A nanobody on the helix and acidic loops of a DUF1330 protein

The target is a DUF1330 domain-containing protein from Bacteroidota, and the binder is a nanobody, a single antibody domain that reaches its target mainly through three loops, CDR1 to CDR3. No laboratory measurement supports anything said here about binding: the structures and the outcomes alike were computed. Residues are numbered sequentially along each chain as shown, not by an antibody scheme.

Target sequence: MATVVTRHKVGDAKAWIAGHQDRLDLFAPAITSYKAFQDMDDPNSVVLVIEVTDLELLGSIINDPKNQGIKDKHTVLEPITMSMEIIY

Starting nanobody: QVQLQESGGGLVQPGGSLRLSCAASGFTFSKYYMRWYRQAPGEEREFVAFISWSGRYTNYADSVKGRFTISRDNGKNTLYLQMNSLKPEDTAVYFCVAFSFSEGESWGQGTQVTVSS

Predicted structure:
């Protein structure tokens, strides 16, 4: 179990926010939950804080070209950055 | 710097088989997701196959599913594409692609596959 943070831009924040259930369904095999955040100054900069059960699978889902249609529907713009939790 | 070198292309008859290889260097191969793409003359690049870091997760374009098998050997830094039951529509330049979240995409130069009687 790990916490991962992703950040990327979107073309249409309203469309991306409306895609919440599609995103849960897509990520479900690899995660238990996520929280979504919107940058306070740039409404088109979004962050997910994700509780991950299978990091390789999550990365596979995000990186699989067969899922490009879903990214396009929700106006996801590259690059998508991914950060791991630092554990002391 | 990411270096990808495809090999194994050639001329083959319909129904035949071919195995493509992609030798990787200049990066930690086992940290990268790998893909095969192809491009026929006058067409856009088309996704063929995907494989995760360890090889546990794979996916294929519908047009090749059941005929092509992607695999990797992380001990040899090599990606493979086994192509069986080849058809004329599989004729294309085949590209090896490496992806990581930190570095993005890196493309090989491609190897020609020609399926013709």

In the starting model, the nanobody sat over a target helix and the loops beside it. From CDR1, the side chain of Y33 hydrogen-bonded to the backbone of target E56 and rested against target G59, S60 and N63, while R35 hydrogen-bonded to N63 and touched P65. CDR2 covered the acidic part of the site: S52, W53 and S54 gathered around target E56, R56 formed salt bridges with target D54 and E56, Y57 hydrogen-bonded to D54, and N59 did the same with D64. From CDR3, F99 lay against target N63, and F101 against G59, I62 and M82. This design was the first template, the running best against which each mutant was compared.

The first mutant carried the swap Y33->L in CDR1, and it was predicted to bind more weakly. Tyrosine had combined a hydrogen bond to the backbone of target E56 with broad contact along the helix. Leucine is greasy but has no hydroxyl, which may be why it fell short, though the model gave no reliable placement for it. The template stayed as it was.

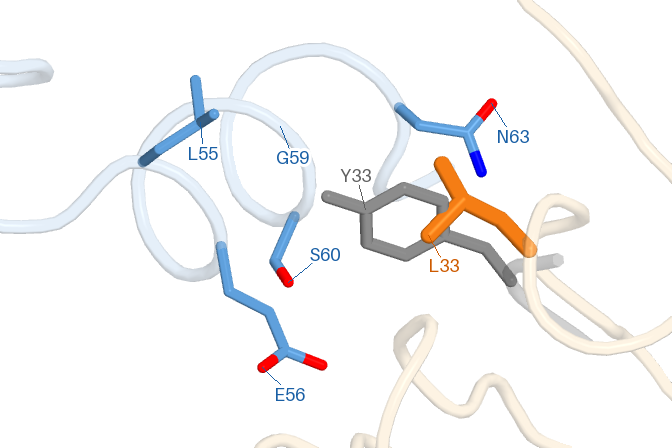
Close-up of Y33->L, with the old side chain in gray, the new one in orange and target residues L55, E56, G59, S60 and N63 in blue. In every panel, a dashed line is a polar contact in that particular model; some don't hold up in repeat predictions, and the text doesn't count them.

Next came G55->A, in CDR2, and the swap was predicted to be neutral. Before and after, residue 55 only grazed target E56. One added methyl group is small and uncharged, so it probably had little to disturb. The template was kept.

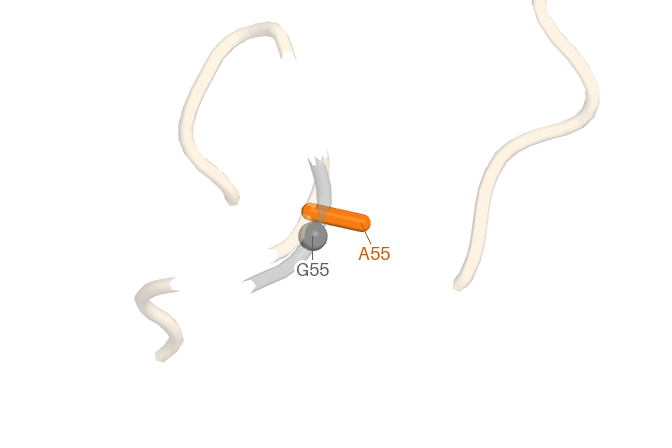
Close-up of G55->A, where no target residue is close enough to be drawn.

The same glycine was then replaced by an acid, G55->D, and this mutant was expected to be a weaker binder. No dependable pose came with it. Since alanine had been tolerated here, the likelier problem is aspartate's negative charge, or its greater size, near the equally negative E56 of the target. The template did not change.

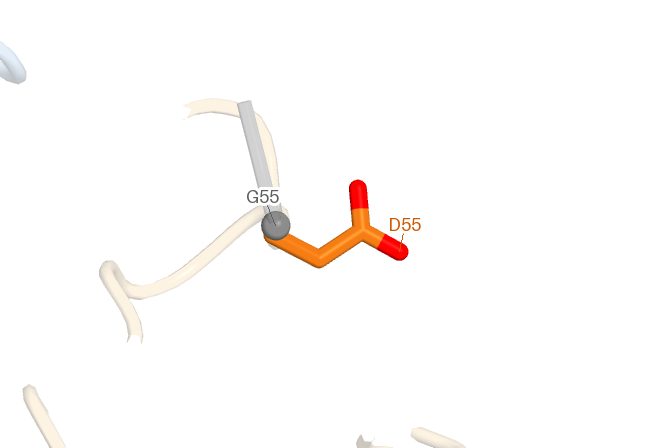
Close-up of G55->D, where no target residue is close enough to be drawn.

At the neighboring position, W53->H was predicted to be deleterious. W53 had spread over target L55 and E56, and its backbone had hydrogen-bonded to E56. Histidine is aromatic too, but smaller and more polar, so it probably covers less of that surface. The variant's own pose was uncertain, and the unaltered template went forward.

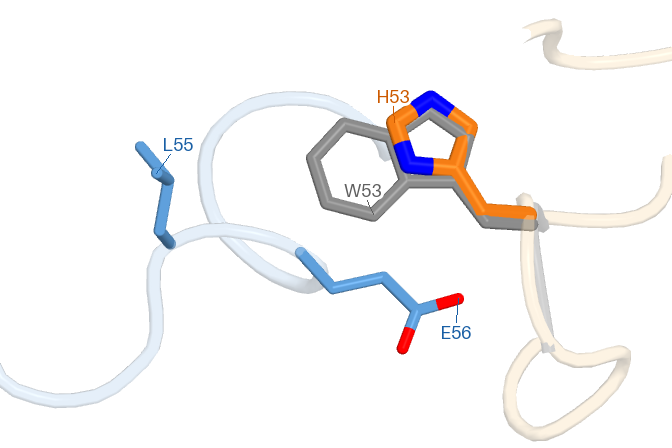
Close-up of W53->H, with target residues L55 and E56.

W53->K put a positive charge at the same place, and the modelled interaction became far weaker. Attraction to the acidic E56 of the target might have been hoped for, but lysine lacks tryptophan's broad aromatic face, and charge evidently did not make up for it in the prediction. Again the pose was unclear, and the swap was dropped.

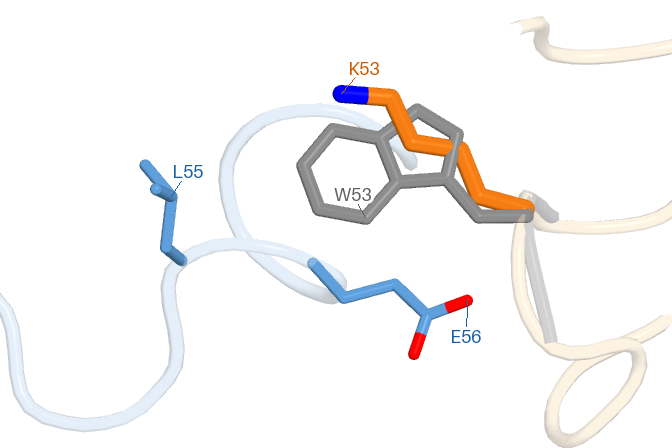
Close-up of W53->K, the variant laid onto the earlier design's pose, with target residues L55 and E56.

Back in CDR1, Y33->S was predicted to be strongly deleterious. Serine keeps a hydroxyl but loses the ring that had filled the space beside target G59, S60 and N63. A polar group alone, on so short a side chain, seems a poor substitute. No trustworthy pose was available to confirm this, and Y33 stayed in the template.

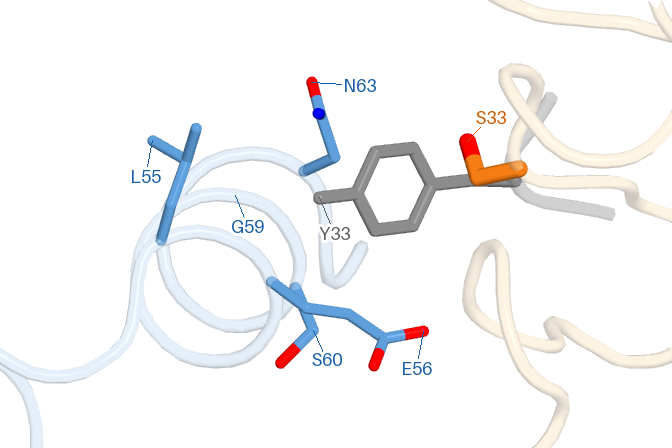
Close-up of Y33->S, with target residues L55, E56, G59, S60 and N63.

Y33->K tested a long, charged side chain, and it was expected to hurt binding badly. Lysine has the reach but not the aromatic ring, and its charge would probably sit poorly where tyrosine had made close contact with the helix. The model did not settle on a pose, so the detail remains open. The template was unchanged.

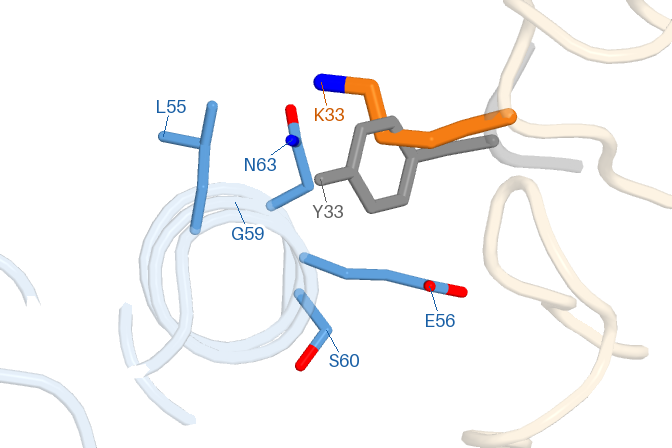
Close-up of Y33->K, with target residues L55, E56, G59, S60 and N63.

In CDR2, S52->I was predicted to bind much more weakly. The serine had hydrogen-bonded to target E56 and lain close against it. Isoleucine is bulkier and cannot hydrogen-bond through its side chain; either difference could be to blame, and the uncertain pose does not separate them. The serine was retained.

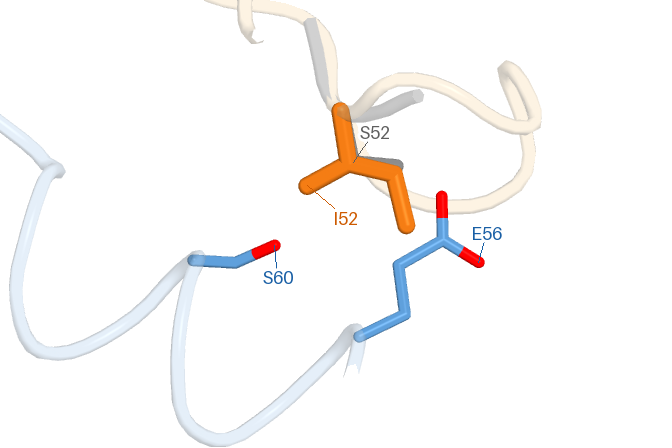
Close-up of S52->I, the variant laid onto the earlier design's pose, with target residues E56 and S60.

S54->G, two positions along, was predicted to be neutral. The serine's side chain had hydrogen-bonded to target E56, and glycine gave that up. Yet the backbone at position 54 kept its own hydrogen bond to E56, and the backbone of G55 gained one while that of W53 lost one. This reshuffling may explain why so little changed. The template kept its serine.

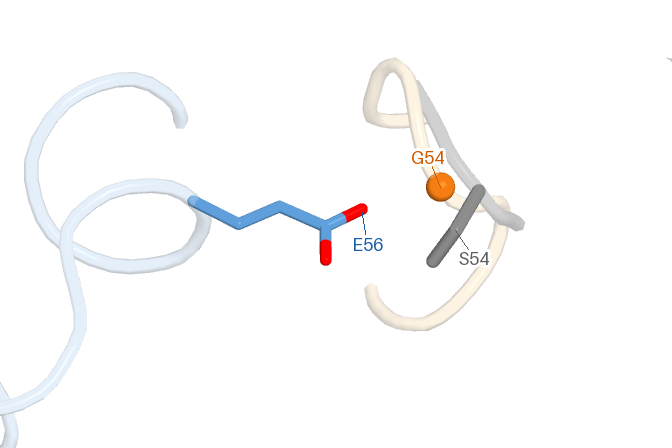
Close-up of S54->G, with target residue E56.

S52->P was expected to weaken binding severely. Proline, like isoleucine, removes the hydroxyl that had met target E56, and it also stiffens the backbone, which may not suit this loop. With no settled pose, the cause is a guess. The template carried on unaltered.

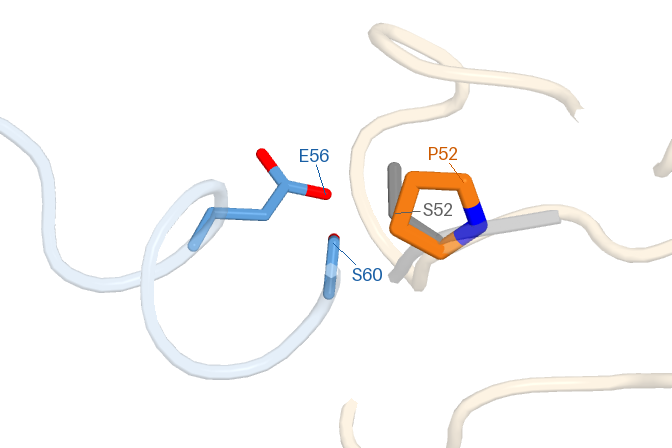
Close-up of S52->P, the variant laid onto the earlier design's pose, with target residues E56 and S60.

The mildest swap at this position was S52->T, and it too was predicted to be far worse for binding. Threonine keeps the hydroxyl and adds only a methyl group, so losing hydrogen-bonding ability cannot be the whole story at residue 52. Tight space beside target E56 is a reasonable inference, although the pose was not reliable. S52 remained.

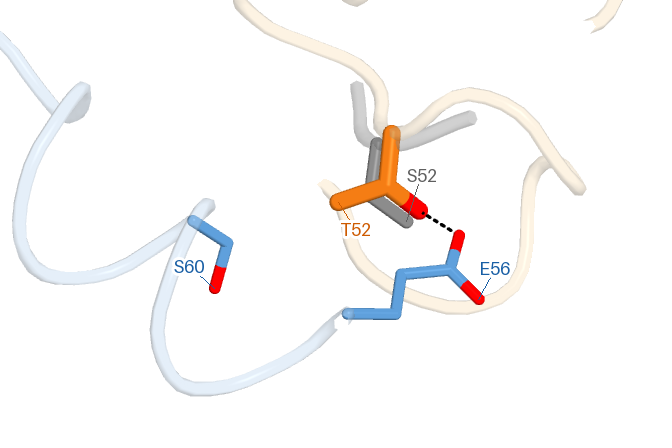
Close-up of S52->T, with target residues E56 and S60.

S54->K placed a positive charge beside the acidic E56 of the target, and the mutant was predicted to be a much weaker binder. Glycine had been tolerated here, so loss of the serine hydroxyl is unlikely to be the main fault. The length or charge of lysine is the better suspect, though no firm pose shows how. The swap was not carried forward.

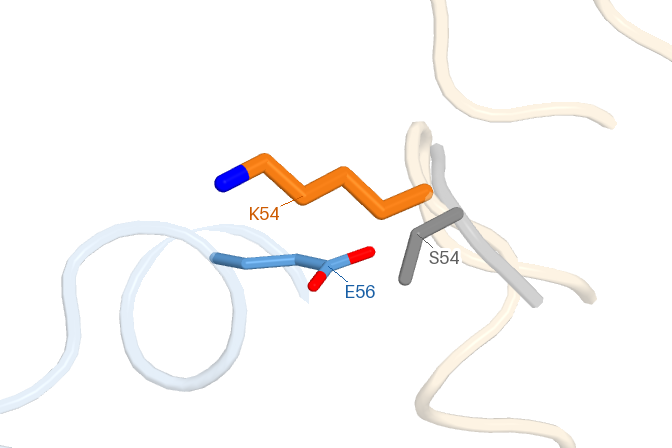
Close-up of S54->K, with target residue E56.

Y57->A cut a large CDR2 side chain down to a methyl group, and it was predicted to be highly deleterious. Y57 had hydrogen-bonded to target D54 and covered E56 and L57. Alanine can do neither to any comparable extent, which is probably enough to account for the drop, even without a clear pose. Y57 stayed.

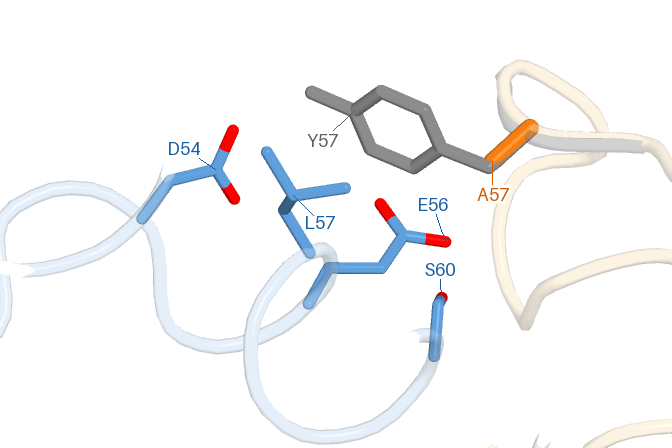
Close-up of Y57->A, the variant laid onto the earlier design's pose, with target residues D54, E56, L57 and S60.

In CDR3, F99->L was predicted to be neutral. Both side chains lay against target N63, and the contact survived the exchange. A greasy side chain of fair size appears to be sufficient here, with no evident need for a ring. The template kept its phenylalanine.

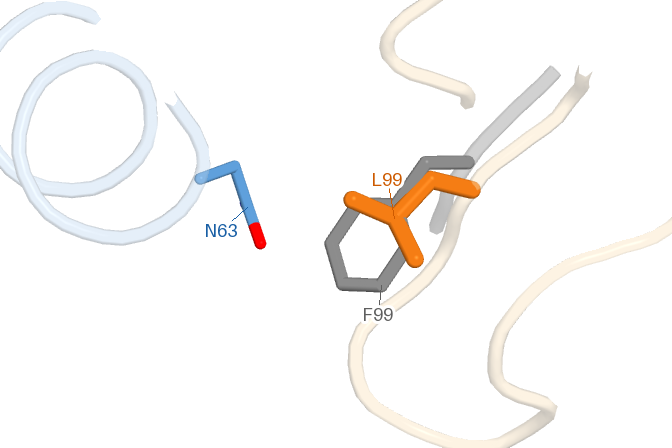
Close-up of F99->L, with target residue N63.

N59->S, near the end of CDR2, was predicted to bind much more tightly. The shorter serine kept the hydrogen bond to target D64 but gave up the asparagine's closer contact with it, while Y57 came to touch target D54. A smaller side chain may fit better here, but the contacts only partly explain so large a gain. The mutant became the new template.

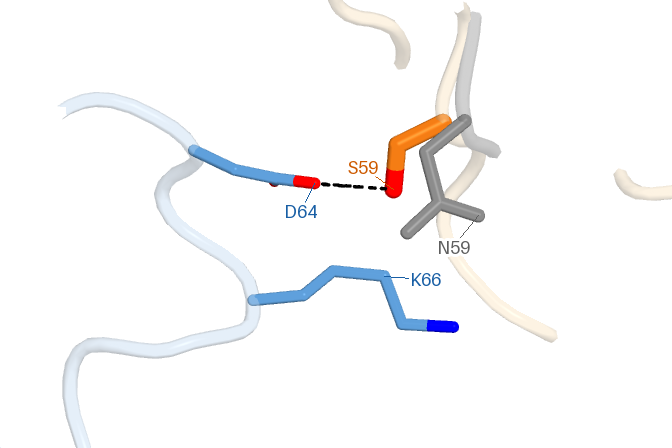
Close-up of N59->S, with target residues D64 and K66.

From that template, S59->G removed the side chain altogether, and the modelled interaction became far weaker. The binder's new glycine had no steady contact with the target, so the hydrogen bond to D64 was gone. Elsewhere, R35 lost its hold on P65 and on the backbone of N63, and the binder's K65 came near the target's like-charged K66. Losing the hydroxyl is the simplest explanation. S59 was kept.

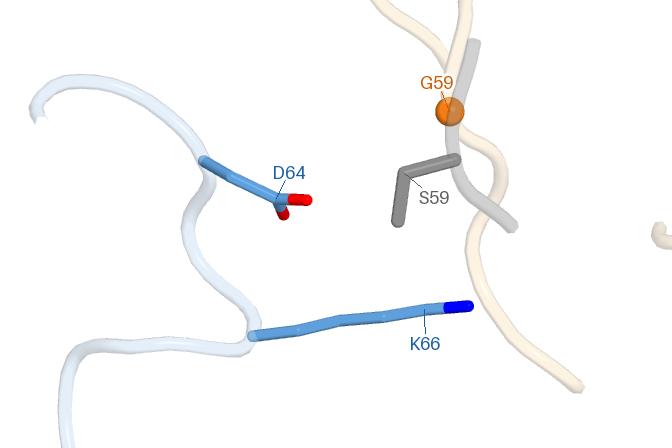
Close-up of S59->G, with target residues D64 and K66.

Y33->H was tried on the S59 template, and it was expected to hurt greatly. There Y33 had hydrogen-bonded to the backbone of target E56 and S60 while covering G59, S60 and N63. Histidine is a smaller, more polar ring and probably fills that space less well, though its pose was not resolved. The template stood.

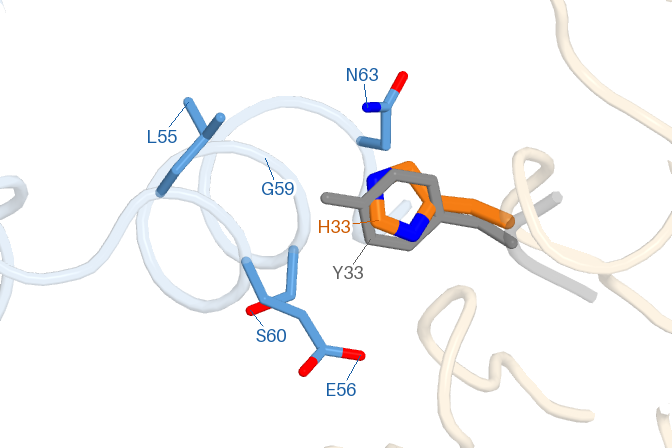
Close-up of Y33->H, with target residues L55, E56, G59, S60 and N63.

R35->Y, in CDR1, was predicted to be beneficial. Tyrosine kept the hydrogen bond to the backbone of target N63 and the contact with P65, but not the arginine's bond to the side chain of N63. Some neighboring contacts, from Y33, F50 and Y57, also fell away. The listed contacts therefore do not explain the gain; an aromatic ring beside a proline is often favorable, which is one possibility. This mutant became the template.

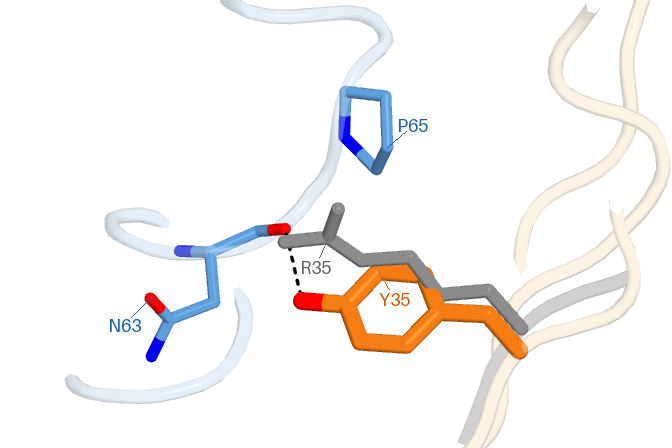
Close-up of R35->Y, with target residues N63 and P65.

Y33->H was then repeated beside the new Y35, and it was again predicted to bind far more weakly. This time the pose was clear. H33 touched target N63 but lost the hydrogen bond to the backbone of E56 and the contact with G59 and S60. F101 shifted as well, leaving G59 for N63 and I80. Histidine apparently could not replace tyrosine's reach, and the template was retained.

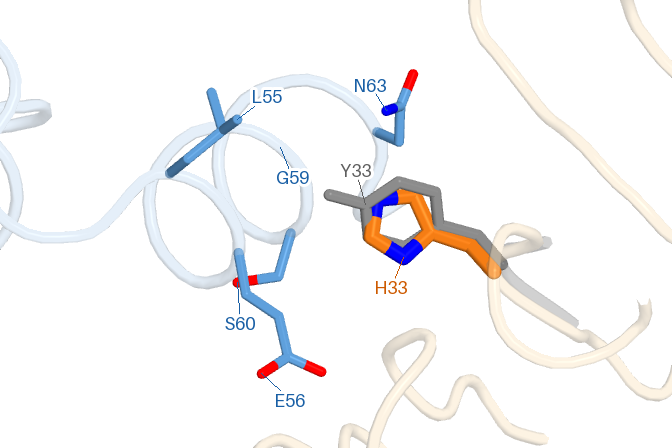
Close-up of Y33->H on the Y35 template, with target residues L55, E56, G59, S60 and N63.

The best design was therefore the starting nanobody with two swaps, N59->S and R35->Y, and it was predicted to bind far more tightly than the start.

Final nanobody: QVQLQESGGGLVQPGGSLRLSCAASGFTFSKYYMYWYRQAPGEEREFVAFISWSGRYTSYADSVKGRFTISRDNGKNTLYLQMNSLKPEDTAVYFCVAFSFSEGESWGQGTQVTVSS

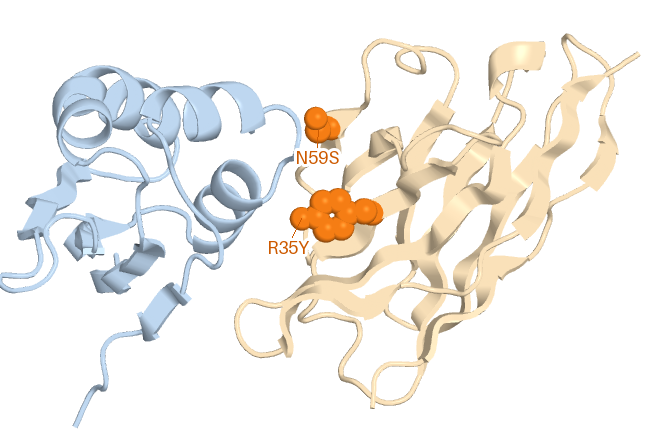
The whole final complex, with the target in pale blue, the binder in pale orange and the side chains that differ from the start shown as orange spheres.

What this target wants, as far as the predictions go, is a binder that lays aromatic rings along its helix and fits small polar groups against its acidic residues. Position 33 favors tyrosine: leucine, serine, lysine and histidine were all predicted to be worse, so neither grease, a hydroxyl, charge nor a smaller ring was enough alone. Position 53 favors tryptophan's broad surface over histidine or lysine, and position 57 favors tyrosine over alanine, the only alternative tried.

Around target E56, small size matters. Position 52 favors serine, and even threonine was predicted to be costly. Position 54 accepts serine or glycine but not lysine, and position 55 accepts glycine or alanine but not aspartate. A positive charge is thus no automatic gain beside an acid, as lysine at 53 and 54 showed. Facing D64, position 59 favors serine, short but still able to hydrogen-bond, over both asparagine and glycine. Position 35 favors tyrosine over arginine, for reasons the contacts leave open, and position 99 needs only a greasy side chain such as phenylalanine or leucine. R56, D62, F47, F50 and F101 also touch the target in the final model, but they were never varied, so how much each matters remains unknown.